Our target was the molybdopterin synthase catalytic subunit from Verrucomicrobiota, with this sequence: MVNPVCEVFLTDSHIAAPAESVPGETGAVVDFWGVVRGLEGNAEITGIEYEANRAMAEYQLRAIAEEAAITFELKQIIICHRIGFVATGEASLLVRVGTGHRAAAFRAIEEVVDELKRRAPIWKHPQFRVGSSGESGARSSSLVLADSPPA

Our starting binder was a 66-residue minibinder: MTEEEKRLKFYKKGYKLFKKLIKLYDEYAEKYGELSDEQIKEVFDVLKEEWIEFNDAEEKNFDPQY

Computed backbone of the complex, before any changes:
């Protein structure tokens, strides 16, 4: 495939920016970066542990990408989500869309991110900094949920 | 019990159940080969409403992701 319409990835590595080169019919490109914030509520976190079954998550990401490509007539869509630990300030998600004109690109990005939140079997476990806001482990629902198969 | 506490309790119960289900599928894949896209689709078709409800509960128990 010379110019793939849909590419989806789960990675345990830093997400690299997509190439700037796009298909010749592409008039607008939007890159959305989901970045891990340093707080969960008022408590400091060191990052988020993302848990997913690879096959099931990749299936849903591809389904979301393919549906959006049809709905918005995308020239390109890339969805990349990190798994494992993602530190604060680092991106856990990249969504790239390429369209003929800008309006479809903005609408597509919003729709894709909403569908990811709704459908993707990727679970987040905030990792709280010890002693932050008087909380230690208790506000991390992930402490109980994330201790099964450890990384 | 607050609505937030109810949602967290629901999420924790569902997470344990889905985690056991996913573990079973991983064991299956190790022994017999990865599930096909059609088989994975069937899992999501059967669990579609429960899956969406769990993701909604997760989204409401934590600060919204991106």
């Amino acid at each position: 495939m010379v110019n793939p319409v849909c590419e989806v990835f789960l990675t345990d590595s830093h997400i690299a920016a997509p190439a700037e080169s796009v298909p010749g019919e592409t008039g607008a490109v939007v890159d959305f970066w989901g970045v891990v914030r340093g707080l969960e509520g008022n408590a400091e976190i060191t990052g988020i542990e993302y848990e997913a079954n690879r096959a099931m998550a990749e299936y849903q990401l591809r389904a979301i990408a393919e549906e959006a490509a049809i709905t918005f007539e995308l020239k390109q869509i890339i969805i990349c989500h990190r798994i494992g630990f993602v530190a604060t300030g680092e991106a856990s998600l990249l969504v790239r869309v390429g369209t003929g004109h800008r309006a479809a690109a903005f609408r597509a990005i919003e729709e894709v991110v909403d569908e990811l939140k709704r459908r993707a079997p990727i679970w987040k476990h905030p990792q709280f900094r010890v002693g932050s806001s008087g909380e230690s482990g208790a506000r991390s629902s992930s402490l109980v949920l994330a201790d099964s198969p450890p990384a | 019990m607050t609505e937030e506490e109810k949602r967290l309790k629901f999420y924790k119960k569902g997470y344990k159940l889905f985690k056991k289900l996913i573990k079973l599928y991983d064991e299956y894949a190790e022994k017999y080969g990865e599930l096909s896209d059609e088989q994975i689709k069937e899992v999501f078709d059967v669990l579609k409403e429960e899956w969406i409800e769990f993701n909604d509960a997760e989204e409401k128990n934590f600060d919204p992701q991106y």

Let's begin with the site. Target helices supplied M56, Y59 and the basic stretch K117, R118 and R119. Strands contributed F32, E51, L93 and W123, and loops added R37, E40 and P121. The binder met this surface with two helices and a C-terminal tail.

Every structure and binding effect you will hear about was computed, and none was measured in a laboratory. Each design was made from the best one so far, which I'll call the current lead.

## Design 1: K19V + K41P

Binder K19, in the first helix, formed a salt bridge with target E51 and touched P149. Binder K41, in the second, rested against target Y59.

With K19V + K41P, the binder likely ranked below the starting design, which remained the current lead. No reliable pose emerged, so contacts couldn't explain why. Proline lacks the backbone hydrogen that helices depend on, and valine is a poor helix former, so either could have unsettled the fold.

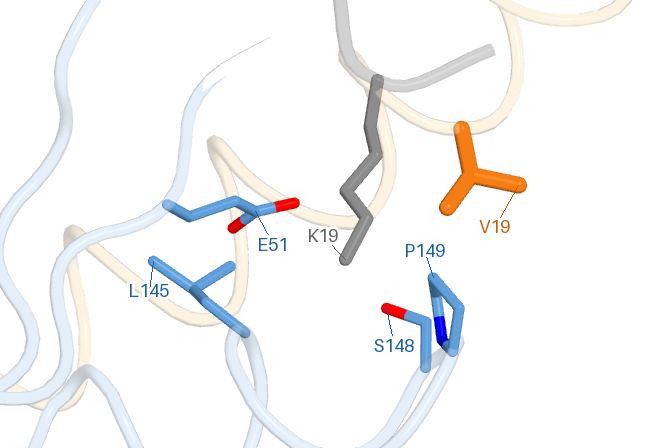
K19V laid onto the earlier pose near target E51 and P149, with the old side chain gray, the new one orange and target residues blue. Each close-up shows one of several predicted models, with close polar atoms joined by dashes; the text follows the consensus of the predictions, so the two can differ.

## Design 2: P64G + Y66F

In the binder's tail, the backbone of P64 hydrogen-bonded to target R37. Binder Y66 lay against target F32, G34, L93, V113 and K117 and hydrogen-bonded to H81.

Against the current lead, this variant tied on predicted affinity and was set aside. The G64 backbone now bonded to target K117. F66 lost the H81 bond but kept most of the packing and made backbone bonds to target Y50 and S92, which may have compensated.

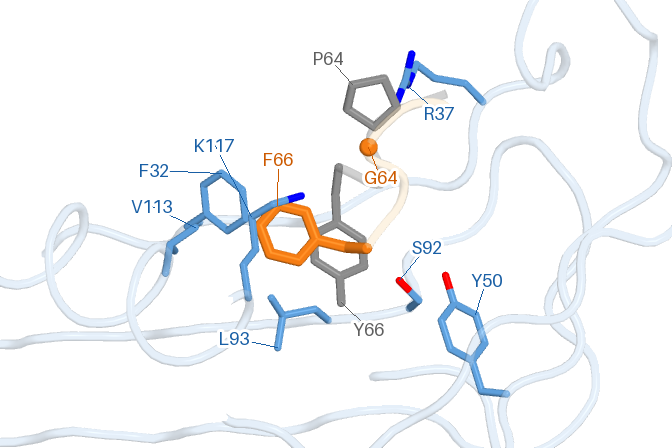
Y66F and P64G near target F32, R37, L93 and K117, with the old binder laid onto the new pose.

## Design 3: Y11Q + P64G

Here P64, target R37's partner, again became glycine, while binder Y11, which touched target L145 from the first helix, became glutamine.

The Y11Q + P64G variant was predicted to bind far better, and it became the current lead. Q11 only grazed target W123, and G64 kept the bond to R37. Elsewhere, binder R7 gained a salt bridge to target E40, and binder F18 gained packing against target E51 and I122, although a few other contacts disappeared. Perhaps the first helix sat better, but I can't credit either substitution alone.

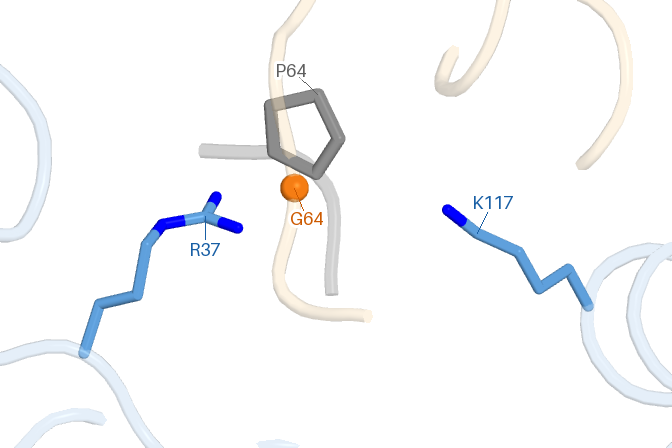
P64G with target R37 and K117.

## Design 4: L21M + F44Y

Binder L21 and F44, one from each helix, both contacted target M56. F44 also reached target Y59, Q60 and P121.

There was reason to expect that L21M + F44Y made binding stronger, and both were carried forward in the current lead. M21 stayed on M56. Y44 gave up Y59 but hydrogen-bonded to the backbone of target R119, while binder W51 gained a bond to the backbone of target A120. Adding polar anchors while preserving most of the packing plausibly helped, though methionine may have contributed too.

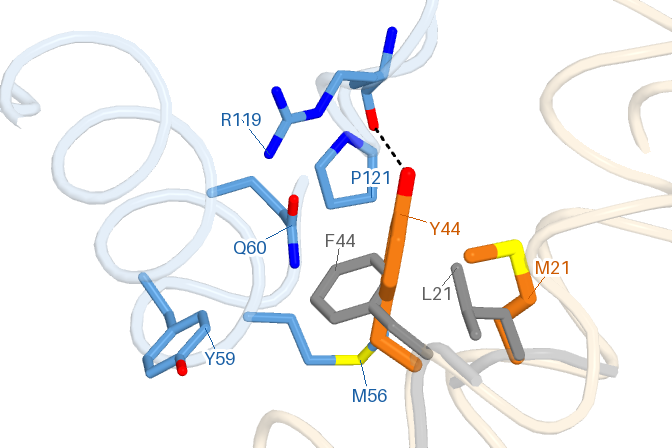
F44Y and L21M with target M56, Y59, Q60, R119 and P121.

## Design 5: W51L + Y66N

Binder W51, in the second helix, covered target R119, A120, P121 and W123, bonding to the backbone of the first two. Binder Y66 occupied the patch around target F32 and L93.

Following W51L + Y66N, the modelled complex showed impaired binding. L51 retained only P121, and N66 merely brushed its surroundings. The smaller side chains probably couldn't replace the broad surfaces of the aromatic rings.

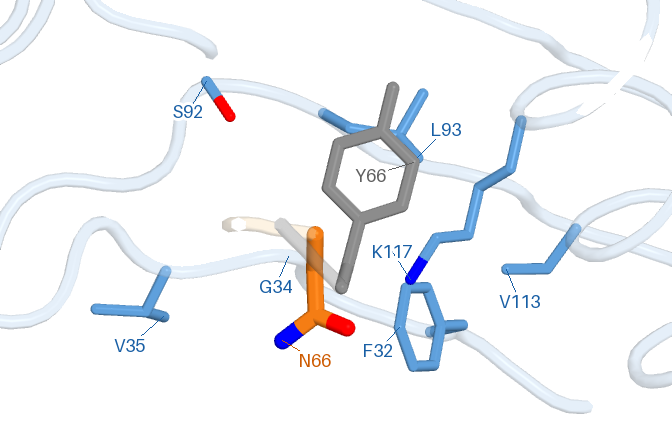
Y66N with target F32, G34, L93 and K117.

## Design 6: D37A + E59D

Next came two acidic residues in the binder's second helix. D37 leaned on target Y59, and E59 formed a salt bridge with target K117.

For D37A + E59D, predicted binding persisted essentially unchanged, so the current lead stayed. A37 still touched the tyrosine and D59 still paired with the lysine. Apparently the first contact needed no charge, and the second tolerated a shorter reach.

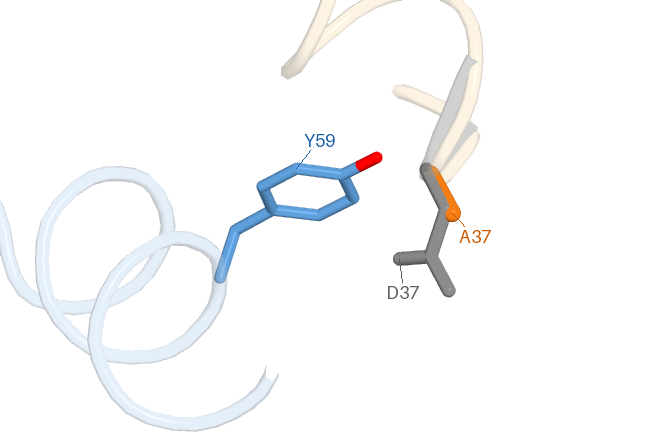
D37A beside target Y59.

## Design 7: K12F + M21A

In the binder's first helix, K12 had no lasting contact with the target, while M21 lay against target M56.

With K12F + M21A, the binder likely ranked far below the current lead. F12 found target L143, but A21 scarcely reached M56, and binder Y15 lost target E51 and H125. Removing hydrophobic bulk at one position and adding it at another may have shifted the helix.

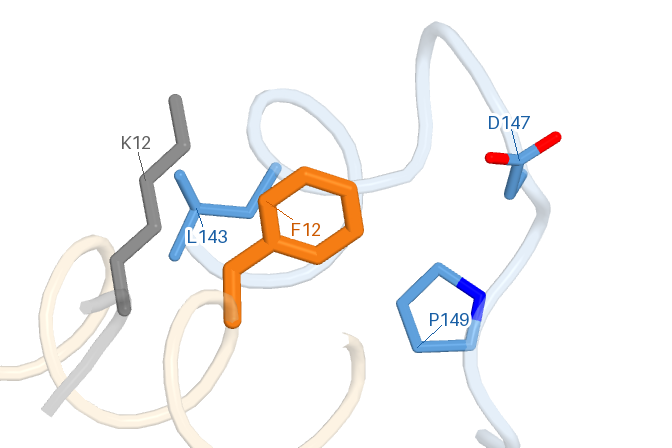
K12F with target L143, D147 and P149.

## Design 8: Q11Y + F54L

Both binder positions bordered target W123: Q11 grazed it from the first helix, and F54 pressed against it from the second.

Against the current lead, this variant tied on computed affinity and wasn't kept. Y11 contacted target W123 and P149 through A151, while L54 maintained the W123 contact. Notice that tyrosine returned without a net penalty, which cautions us against attributing the gain in design 3 to glutamine alone.

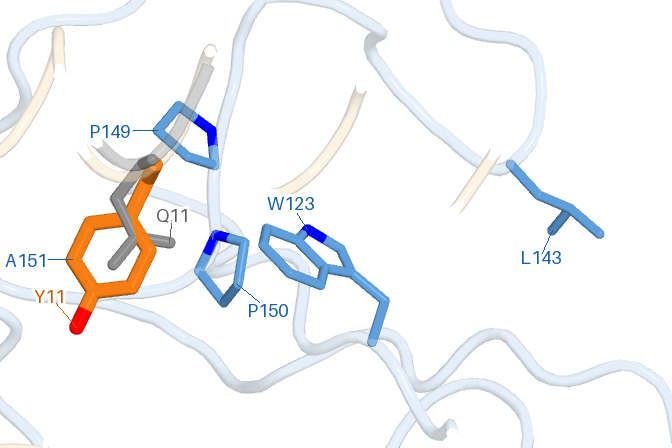
Q11Y with target W123, P149, P150 and A151.

## Design 9: K12R + G14M

Back in the first helix, binder K12 had no steady partner, and G14 made only glancing contact with target W123.

The K12R + G14M variant was predicted to bind far worse, and it couldn't be placed on the target with confidence. Since arginine preserved the charge, my suspicion falls on methionine, which may have needed room that the glycine position didn't offer.

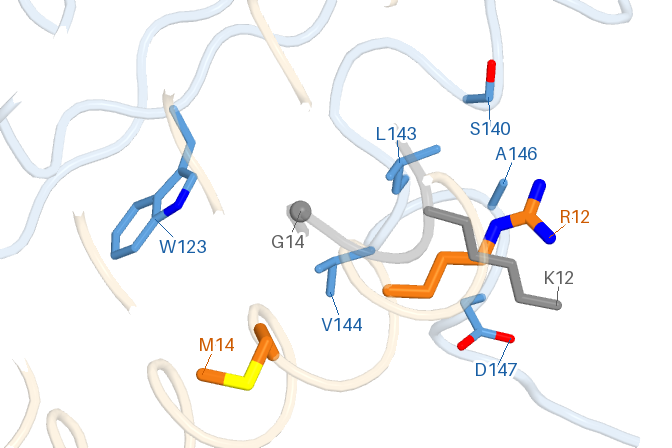
K12R and G14M with target W123, L143 and D147.

## Design 10: F18Q + D56P

Binder F18 nestled among target E51, P121, I122 and W123. In the second helix, binder D56 formed a salt bridge with target R118.

There was reason to expect much weaker binding from F18Q + D56P. Q18 kept only W123, P56 touched R118 without pairing charges, and binder Y15 and K19 both lost their bonds to target E51. Losing the ring, losing the acid and putting proline in a helix could each have contributed.

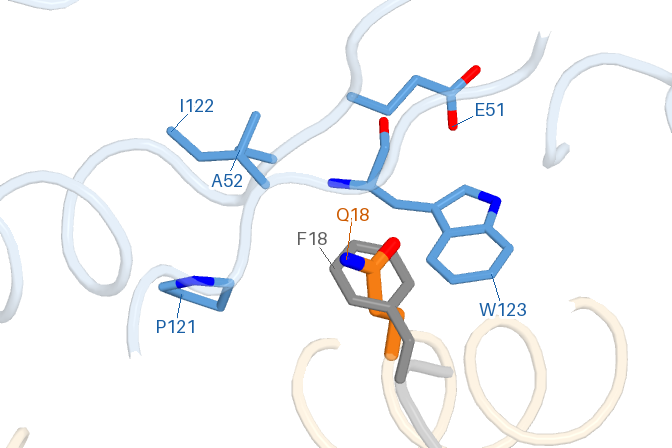
F18Q with target E51, P121, I122 and W123.

## Design 11: K12S + Y15R

Binder Y15 hydrogen-bonded to target E51 and lay against E51, W123 and H125. Binder K12, a turn away, remained unengaged.

Following K12S + Y15R, the modelled complex showed about the same binding, and the current lead stood. S12 found no partner either. R15 stayed against W123 and formed a salt bridge with E51, while binder K19 lost its own. Arginine's flat, charged end seemingly supplied both packing and a partner for the acid.

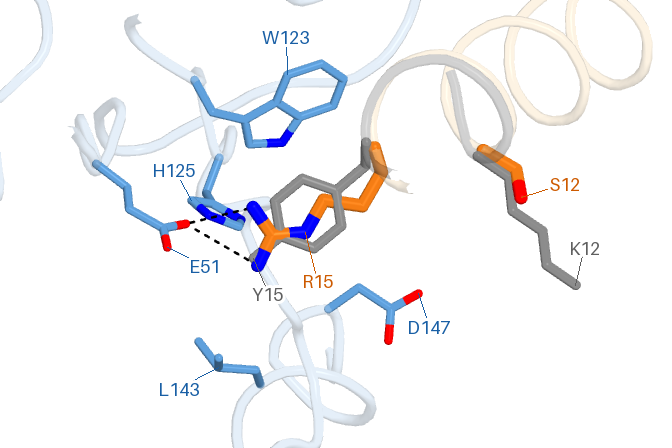
Y15R and K12S with target E51, W123 and H125.

## Design 12: E58N + Y66F

Binder E58, late in the second helix, only skimmed target K124. Binder Y66 sat on the target's F32 patch, bonded to H81.

Against the current lead, this variant came out even on predicted affinity and was dropped. N58 had no stable contact, and F66 left the patch, just brushing K124. Binder Q65 traded target E40 and K124 for R37 and L39, so an adaptable tail may have offset the loss.

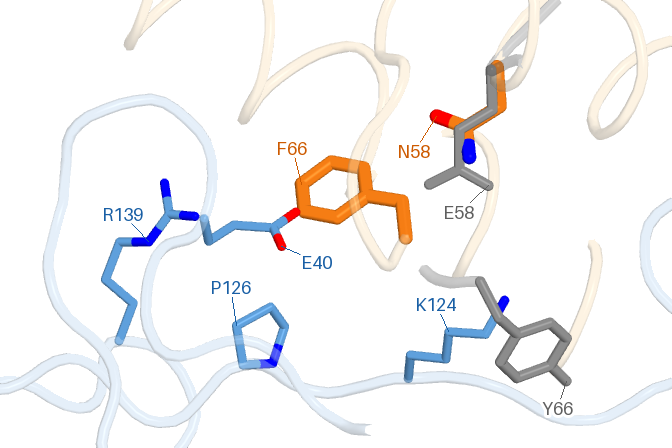
Y66F and E58N near target E40 and K124, with the old binder laid onto the new pose.

## Design 13: G14F + W51Y

Binder G14 lay just within reach of target W123. Binder W51 contacted that same residue and the target stretch from R119 to P121.

With G14F + W51Y, the binder likely fell far below the current lead. No trustworthy pose was available to explain it. Crowding at position 14 would fit design 9, but tyrosine might also have failed to reproduce tryptophan's shape and hydrogen bonding.

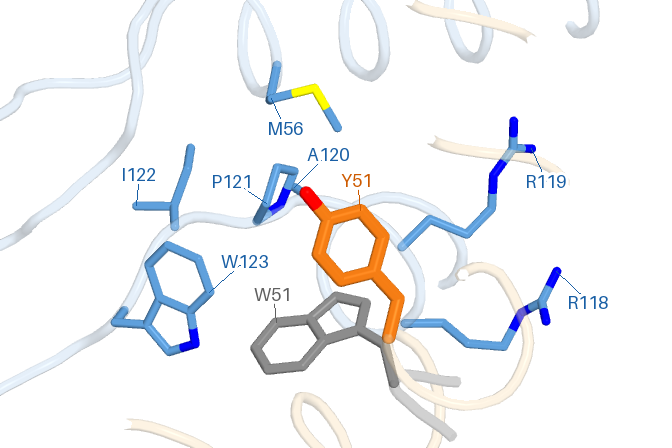
W51Y with target R119, A120, P121 and W123.

## Design 14: R7Y + N55D

In the current lead, first-helix R7 touched target E40 only lightly. Binder N55 rested against target R118 and hydrogen-bonded to its backbone.

The R7Y + N55D variant lost heavily on predicted affinity. Y7 bonded to E40, but D55 lost the backbone bond. Binder W51 also lost both its bonds to the target backbone, and binder D56 its salt bridge. Unlike asparagine, a charged aspartate side chain cannot donate a hydrogen bond, which may have unravelled this network despite the positive charges nearby.

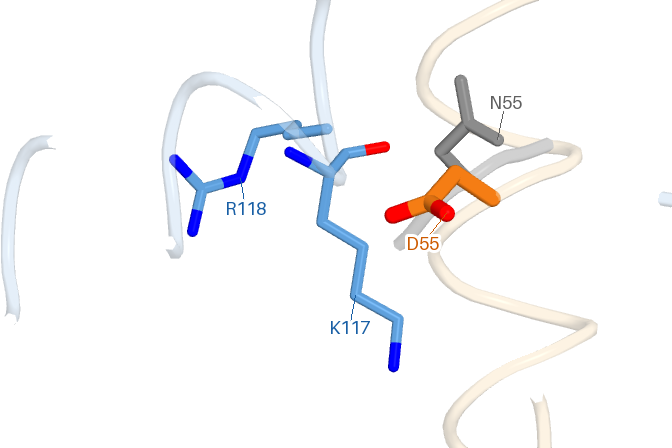
N55D with target K117 and R118.

## Design 15: Q11L + F18Y

Binder Q11 sat at the fringe of target W123, while binder F18 contacted target E51 and P121 through W123.

The Q11L + F18Y variant was expected to bind about as well, leaving the current lead in place. L11 remained peripheral. Y18 kept E51 and W123 and added a bond to the E51 backbone, perhaps balancing the packing lost at P121 and I122.

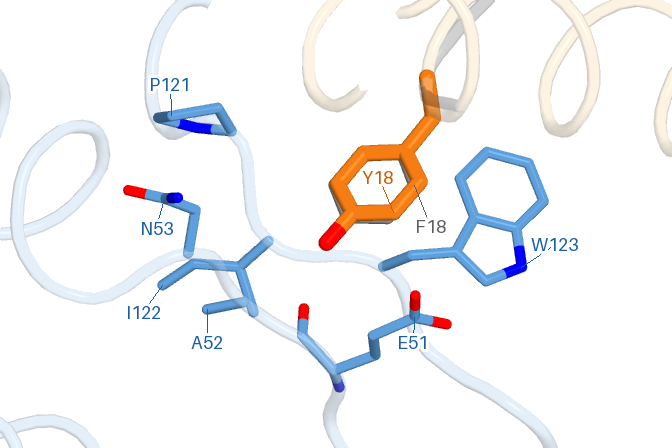
F18Y with target E51, P121, I122 and W123.

## Design 16: F18A + Y44F

Binder F18 and Y44 shared target P121. F18 also reached target E51, I122 and W123, while Y44 met target M56, Q60 and the R119 backbone.

There was reason to expect that F18A + Y44F made binding far weaker, and no dependable pose resulted. Earlier leads had bound in the models with F44, so removing the ring at position 18 seemed the larger problem, as design 10 also suggested.

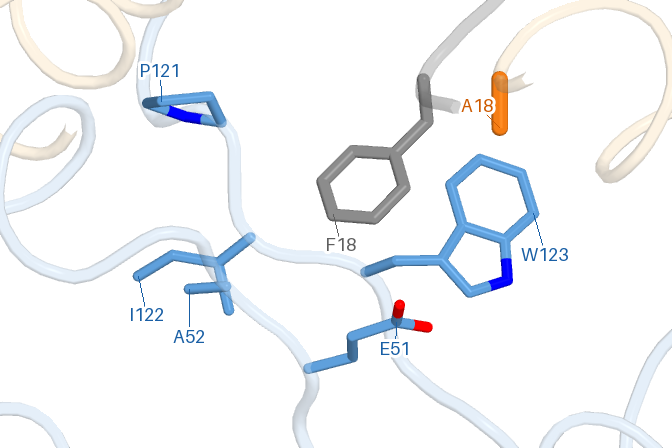
F18A laid onto the earlier pose near target E51, P121, I122 and W123.

## What the predictions favored

The best overall was design 4, carrying Y11Q + L21M + F44Y + P64G: MTEEEKRLKFQKKGYKLFKKMIKLYDEYAEKYGELSDEQIKEVYDVLKEEWIEFNDAEEKNFDGQY

It was predicted to bind far better than the starting binder, with a confidently modelled interface.

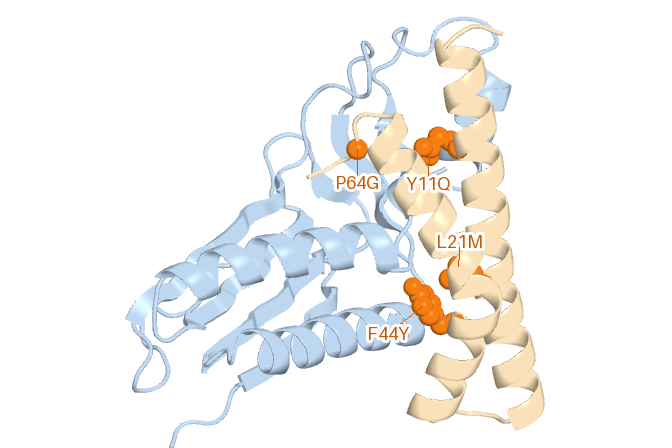
The final complex, with the target pale blue, the binder pale orange and side chains that differ from the start as orange spheres.

So what did this target want? Substitutions came in pairs, so these lessons are inferences. The predictions favored aromatic packing around target M56, P121 and W123: phenylalanine or tyrosine at binder position 18, tyrosine at 44 and tryptophan at 51, supported by a sizeable hydrophobic residue at 21. They also favored hydrogen bonds from binder Y44, W51 and N55 to the target backbone from R118 to A120.

Around that core, the better-ranked binders offered tyrosine or arginine at 15 to target E51, and acids at 56 and 59 to target R118 and K117. Their tails carried glycine at 64 and accepted tyrosine or phenylalanine at 66. Binder positions 11, 37, 54 and 58 tolerated the alternatives tried.

The predictions argued against bulk at binder position 14, small residues at 18 or 21, aspartate at 55, and proline within the second helix.